Client: The target is a DUF3081 domain-containing protein from Gammaproteobacteria. Its site combines a helix near the N-terminus with neighboring strands and loops, and the binder is an antibody Fv.

Target sequence: MSLSQHLFVFNHVLSKGKKHDDKYHLDGLTAWHDIDGYTCYLGYRDLVMTLMFHGRFSYEYQDRIVYNDFNSLVMGIFRRLSSNSIVG

Starting design: VH: QVQLVESGPGLVQPSQSLSITCTVSGFSSDLTLDHWVRQSPGKGLEWLGVIIGDRIRAYNAAFISRLSITKDNSKSQVFFKMNSLQPNDTAVYYCDRQDWVNYDFQYWGQGTLVTVSA VL: DVLMTQSPLSLPVSLGDQASISCRSSQTLSHSSGYNSFEWYLQKPGQSPKLLIYKISNRAYGVPDRFSGSGSGTDFTLKISRVEAEDLGVYYCFQTLGNKRTFGGGTKLEIK

Consultant: All structures and binding effects here come from computation rather than measurement. Numbering is sequential along each chain. Binder residues carry VH or VL, and unlabelled residues are the target's.

Client: True or false: aspartate in place of VH Leu33, with valine in place of VL Arg101, would boost affinity.

Consultant: False; predicted affinity falls sharply, so we keep the starting design. VH Leu33 rests against Tyr38 and Phe53, and VL Arg101 hydrogen-bonds to Tyr38. The candidate cannot be placed reliably on the target. A charge beside those rings may be costly, but either mutation could be responsible.

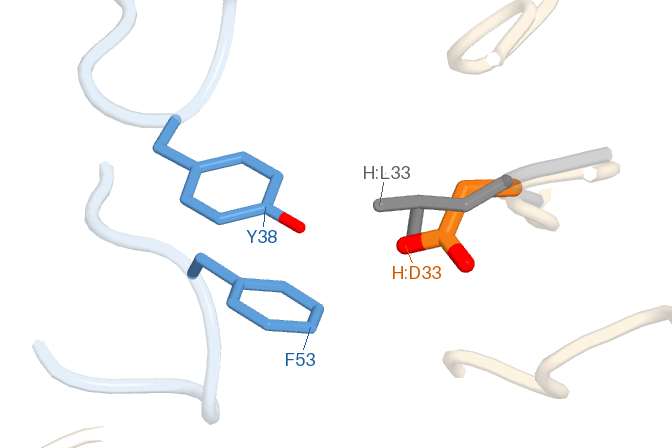
Aspartate (orange) in place of VH Leu33 (gray), overlaid on the earlier design's pose, with target Tyr38 and Phe53 (blue). Here and below, any dashes link polar atoms that lie close in one sampled model; the description keeps to bonds found in a majority of the models.

Client: Explain briefly how histidine in place of VL Gly98, with serine in place of VL Asn99, changes binding.

Consultant: It boosts predicted binding, and both mutations carry forward. VL Ser99 settles against Asp36, which the asparagine only grazed, while VL position 98 stays marginal. The smaller serine may fit that loop better, though its contribution isn't isolated.

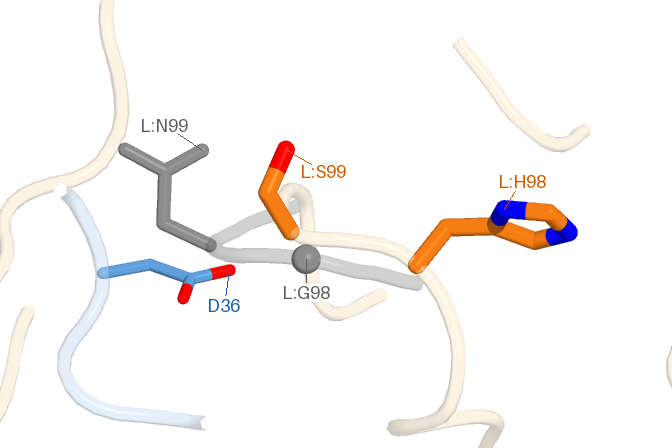
Serine in place of VL Asn99 and histidine in place of VL Gly98, with target Asp36.

Client: Would you expect leucine in place of VH Val101 to loosen the hold?

Consultant: Yes, the modelled hold loosens, so valine stays. Leucine trades contact with Ser4 for Leu3 and Leu7, while VH Asp54 loses a hydrogen bond to Asn11. The extra bulk may shift the binder along the helix.

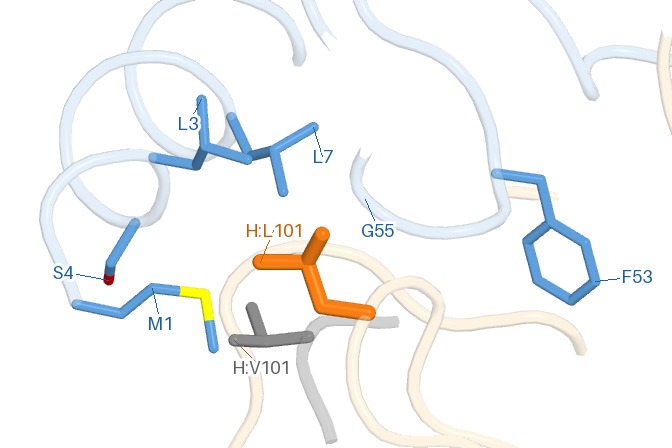
Leucine in place of VH Val101, with target Leu3, Ser4 and Leu7.

Client: What happens with valine in place of VH Leu33 and tryptophan in place of VH Tyr103?

Consultant: Predicted binding is roughly unchanged, and neither is kept. Valine still meets Phe53, and tryptophan, like tyrosine, meets Phe53 and His54. Similar chemistry seems to do the same job.

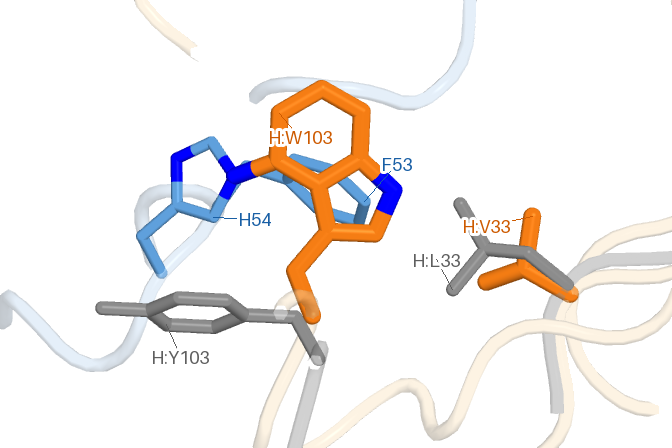
Tryptophan in place of VH Tyr103 and valine in place of VH Leu33, with target Phe53 and His54.

Client: If the best design so far acquires phenylalanine in place of VH Asp54 and leucine in place of VH Ala58, which way does binding move?

Consultant: Steeply downward, by prediction, so both are dropped. VH Asp54 hydrogen-bonds to Asn11 and Ser15, and VH Ala58 touches Asp36. No dependable complex emerges for this candidate, but phenylalanine's inability to make those side-chain bonds is a plausible cause.

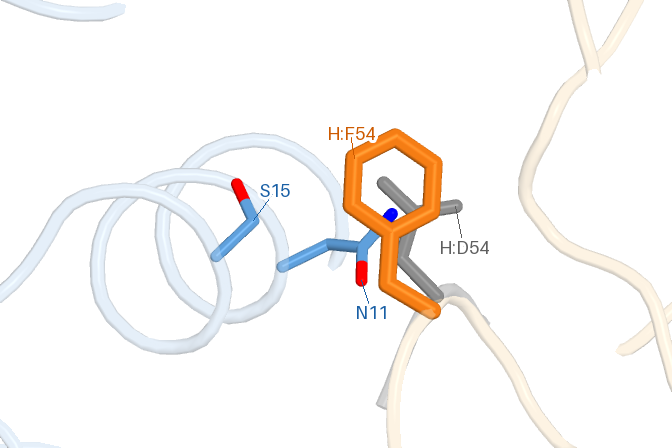
Phenylalanine in place of VH Asp54, with target Asn11 and Ser15.

Client: Is leucine in place of VH Gly53 likely to strengthen binding?

Consultant: Yes, predicted binding improves, and this becomes the best design so far. Glycine hardly reaches Asn11, whereas leucine lies against Leu7, Phe10 and Asn11. It probably fills vacant space over the helix's hydrophobic face.

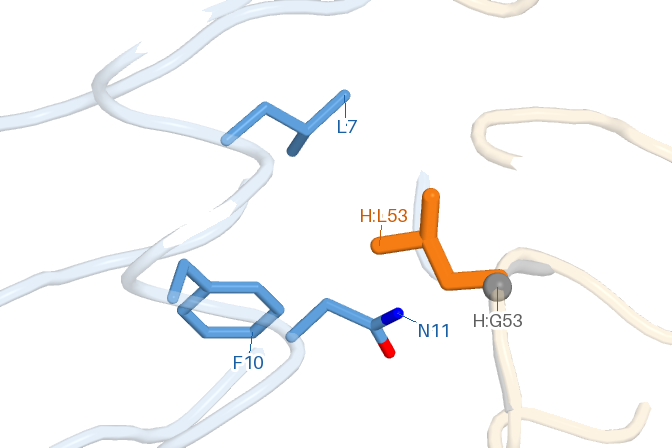
Leucine in place of VH Gly53, with target Leu7, Phe10 and Asn11.

Client: True or false: proline in place of VH Tyr103, with histidine in place of VL Ser33, would raise affinity.

Consultant: True, computed affinity rises, and both are kept. VL Ser33 only brushes Met52, but histidine reaches Thr39 and hydrogen-bonds to Tyr41. Proline retains the contact with His54, whose backbone gains a hydrogen bond from VL Lys55. Either histidine's reach or proline's stiffness could explain the gain.

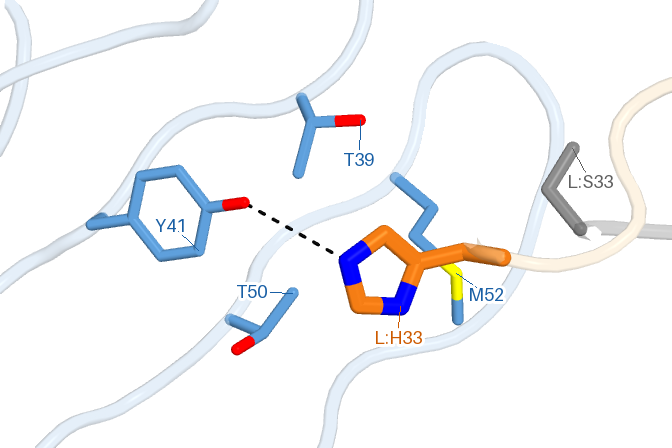
Histidine in place of VL Ser33, with target Thr39, Tyr41 and Met52.

Client: How does histidine in place of VH Asp54, with valine in place of VL Arg101, change binding?

Consultant: It erodes predicted binding, so neither stays. Histidine keeps the backbone hydrogen bond to Asn11 but loses the side-chain one. Valine gives up the bond that VL Arg101 now makes to Asp36's backbone. Both polar losses may matter.

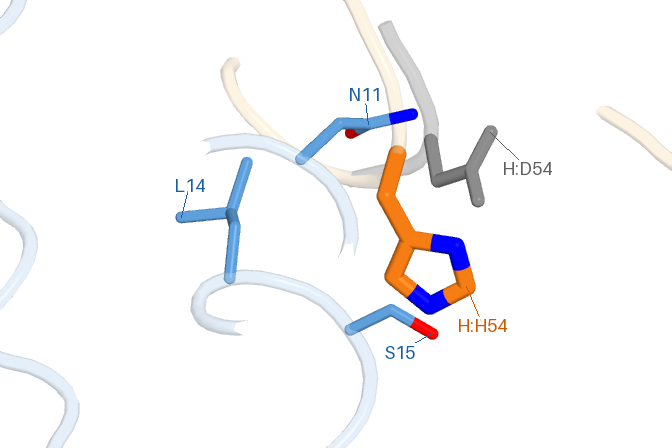
Histidine in place of VH Asp54, with target Asn11, Leu14 and Ser15.

Client: Would leucine in place of VH Val101, with glycine in place of VL His98, loosen the hold?

Consultant: No, the expected hold is about the same, and the pair is set aside. Leucine adds Leu7 to the contacts with Leu3 and Ser4, while either residue at VL position 98 merely skims Ile35 and Asp36. Elsewhere, hydrogen bonding gained at Asp36 may offset that lost at His54.

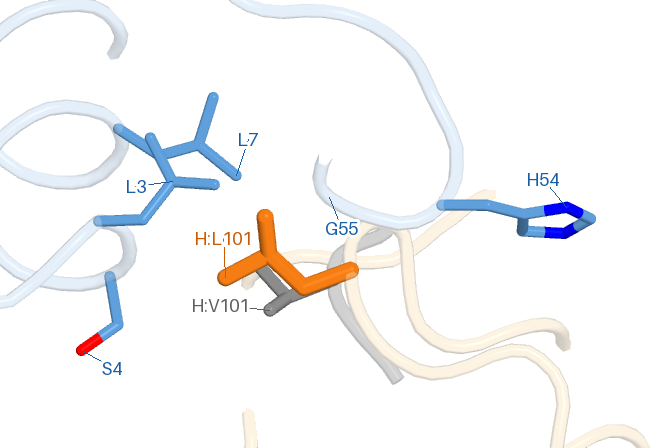
Leucine in place of VH Val101, with target Leu3, Ser4 and Leu7.

Client: What if we go with leucine in place of VH Ala58 and phenylalanine in place of VL Ser37?

Consultant: Predicted binding hardly moves, so neither is adopted. The old residues have no consistent target contact, whereas leucine reaches Asp36 and phenylalanine reaches Tyr38. However, VH Leu33 and VL Thr96 stop packing against Tyr38, suggesting an even trade.

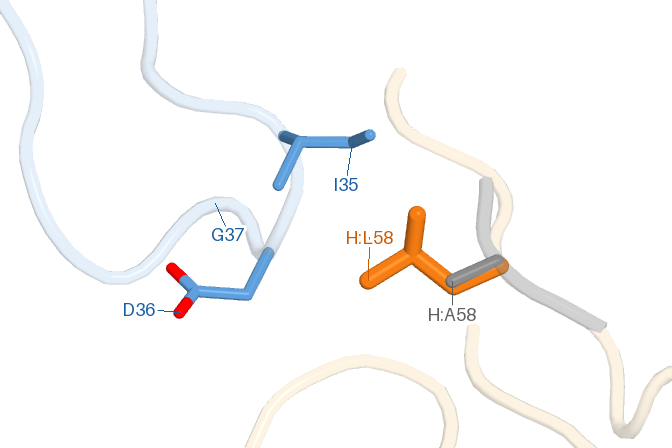
Leucine in place of VH Ala58, with target Ile35, Asp36 and Gly37.

Client: Suppose we put isoleucine in place of VH Leu31 and tyrosine in place of VL Lys55. Where does binding go?

Consultant: Downward, in the prediction, and both are discarded. Isoleucine keeps Leu7 and Phe8 but loses Ser4. Tyrosine replaces lysine's hydrogen bond to the His54 backbone with bonds to its side chain and the Phe53 backbone. VH Leu53 also leaves Leu7, so poorer helix packing may outweigh the new bonds.

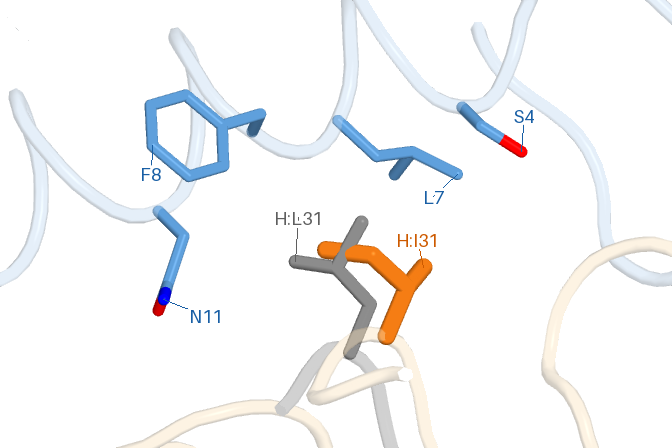
Isoleucine in place of VH Leu31, with target Ser4, Leu7 and Phe8.

Client: Is glutamate in place of VH Asp54 likely to strengthen binding?

Consultant: No, it is predicted to weaken it, so aspartate stays. Glutamate keeps the backbone bond to Asn11 and touches Ser15, but loses the side-chain bond to Asn11. With charge unchanged, the extra length probably misplaces the carboxylate.

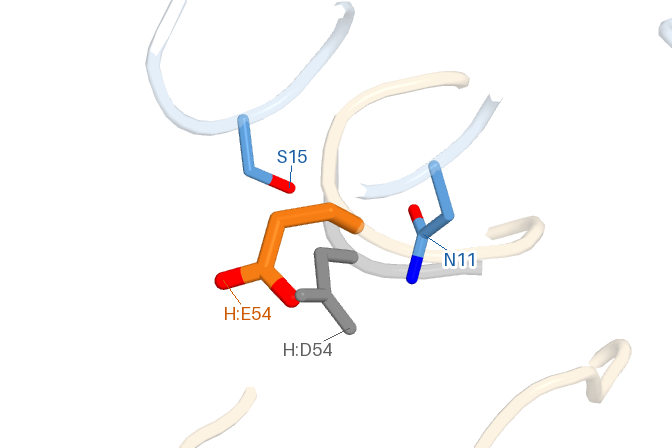
Glutamate in place of VH Asp54, with target Asn11 and Ser15.

Client: True or false: threonine in place of VH Asp54 would boost affinity.

Consultant: False; computed affinity stays level, and aspartate remains. Threonine preserves both kinds of hydrogen bond to Asn11 and also bonds to Ser15. A short polar side chain seems to matter more here than negative charge.

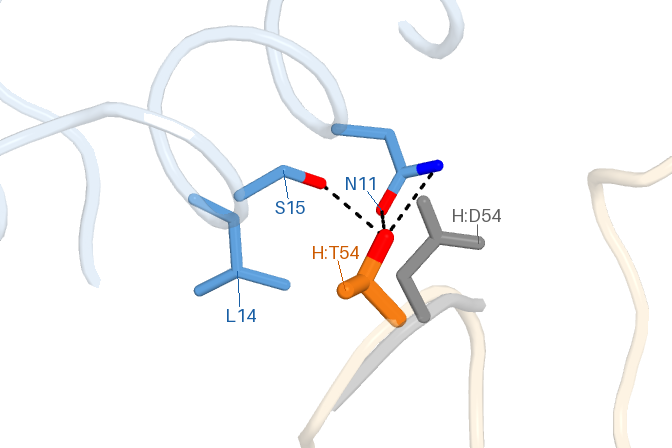
Threonine in place of VH Asp54, with target Asn11, Leu14 and Ser15.

Client: Explain how leucine in place of both VH Ala58 and VH Val101 changes binding.

Consultant: It erodes modelled binding, so neither carries forward. The leucines add contacts with Asp36 and Leu7, respectively, but VH Trp100 loses Leu3 and its hydrogen bond to Gly37's backbone. The added bulk may unsettle that tryptophan.

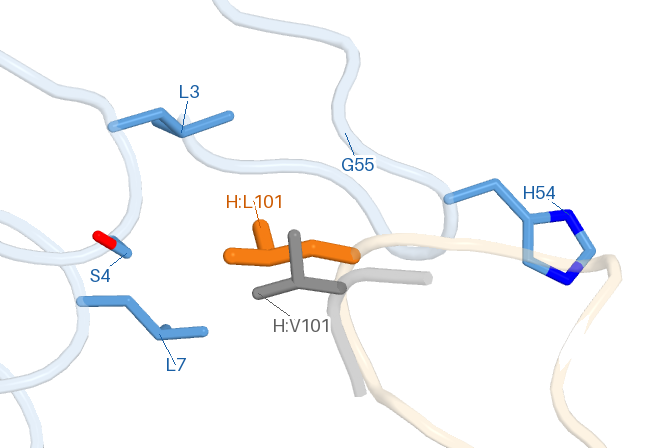
Leucine in place of VH Val101, with target Leu3, Ser4 and Leu7.

Client: Would you expect threonine in place of VH Asp54, with leucine in place of VH Pro103, to loosen the hold?

Consultant: Yes, the predicted hold loosens greatly, and the candidate is dropped. Threonine bonds as it does alone, where it is neutral, which points to the leucine or the combination. Leucine still touches His54, but VH Asp99 loses its backbone bond there. Proline may help shape the loop, though the contacts don't explain so large a fall.

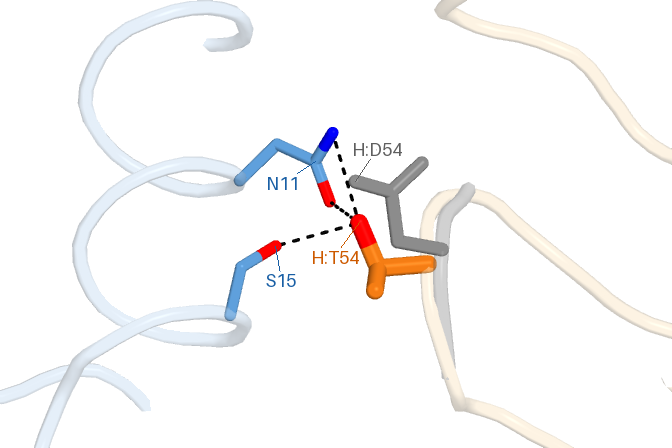
Threonine in place of VH Asp54, with target Asn11 and Ser15.

Client: What happens with leucine in place of VH Trp100 and phenylalanine in place of VL Tyr35?

Consultant: Predicted binding gets much weaker, so neither is kept. Leucine retains Leu7, Phe53 and the backbone bond with His54, but loses tryptophan's contacts with Leu3, Tyr38, Cys40, Leu51 and Met52, and its bond to Gly37. Phenylalanine keeps Tyr38 but loses Phe53. Removing tryptophan's broad ring is the likelier cause, though it isn't isolated.

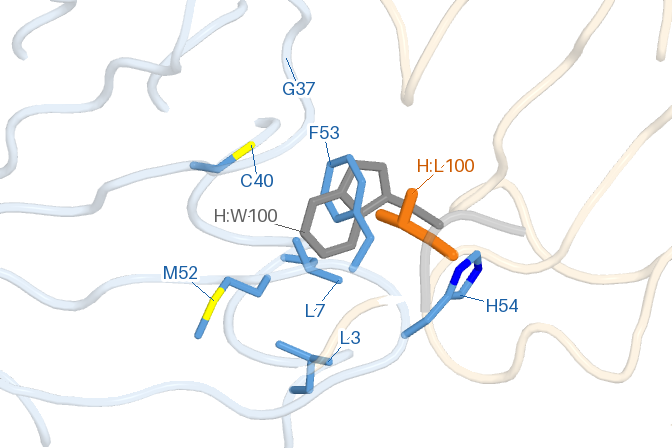
Leucine in place of VH Trp100, with target Leu7, Gly37, Cys40, Met52 and Phe53.

Client: Which design is best overall?

Consultant: The one carrying VH Leu53 and VH Pro103 with VL His33, VL His98 and VL Ser99. It is predicted to bind far better than the start.

Final design: VH: QVQLVESGPGLVQPSQSLSITCTVSGFSSDLTLDHWVRQSPGKGLEWLGVIILDRIRAYNAAFISRLSITKDNSKSQVFFKMNSLQPNDTAVYYCDRQDWVNPDFQYWGQGTLVTVSA VL: DVLMTQSPLSLPVSLGDQASISCRSSQTLSHSHGYNSFEWYLQKPGQSPKLLIYKISNRAYGVPDRFSGSGSGTDFTLKISRVEAEDLGVYYCFQTLHSKRTFGGGTKLEIK

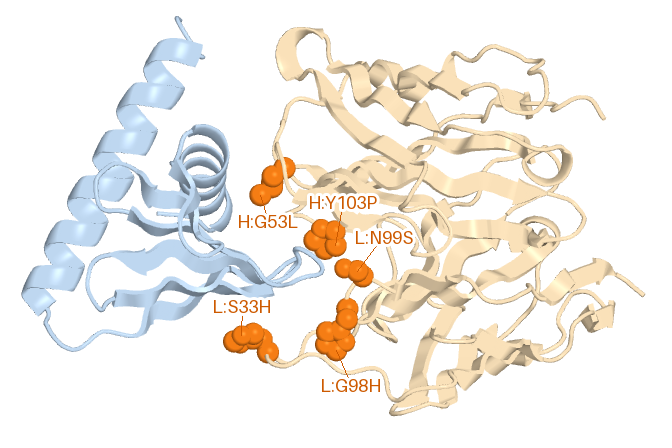
The final complex, with the target pale blue, the binder pale orange and side chains that differ from the start as orange spheres.

Client: What does this target want from a binder?

Consultant: The predictions favor a hydrophobic center, with VH Trp100 spanning the helix and the Tyr38 and Phe53 loops. They favor leucine at VH positions 31 and 53 against the helix, with VH Leu53 the clearest individual gain, and a nonpolar residue at VH position 33 beside Phe53.

Around that center, they favor a short hydrogen-bonding partner for Asn11, aspartate or threonine, at VH position 54. VH Pro103, VL His33, VL Lys55, VL Ser99 and VL Arg101 also look useful, on evidence from paired mutations. They discourage long or bulky residues at VH position 54, leucine at VH position 101, and probably charge at VH position 33 or shrinking VH Trp100. Added contacts seem to bring little when they displace existing ones.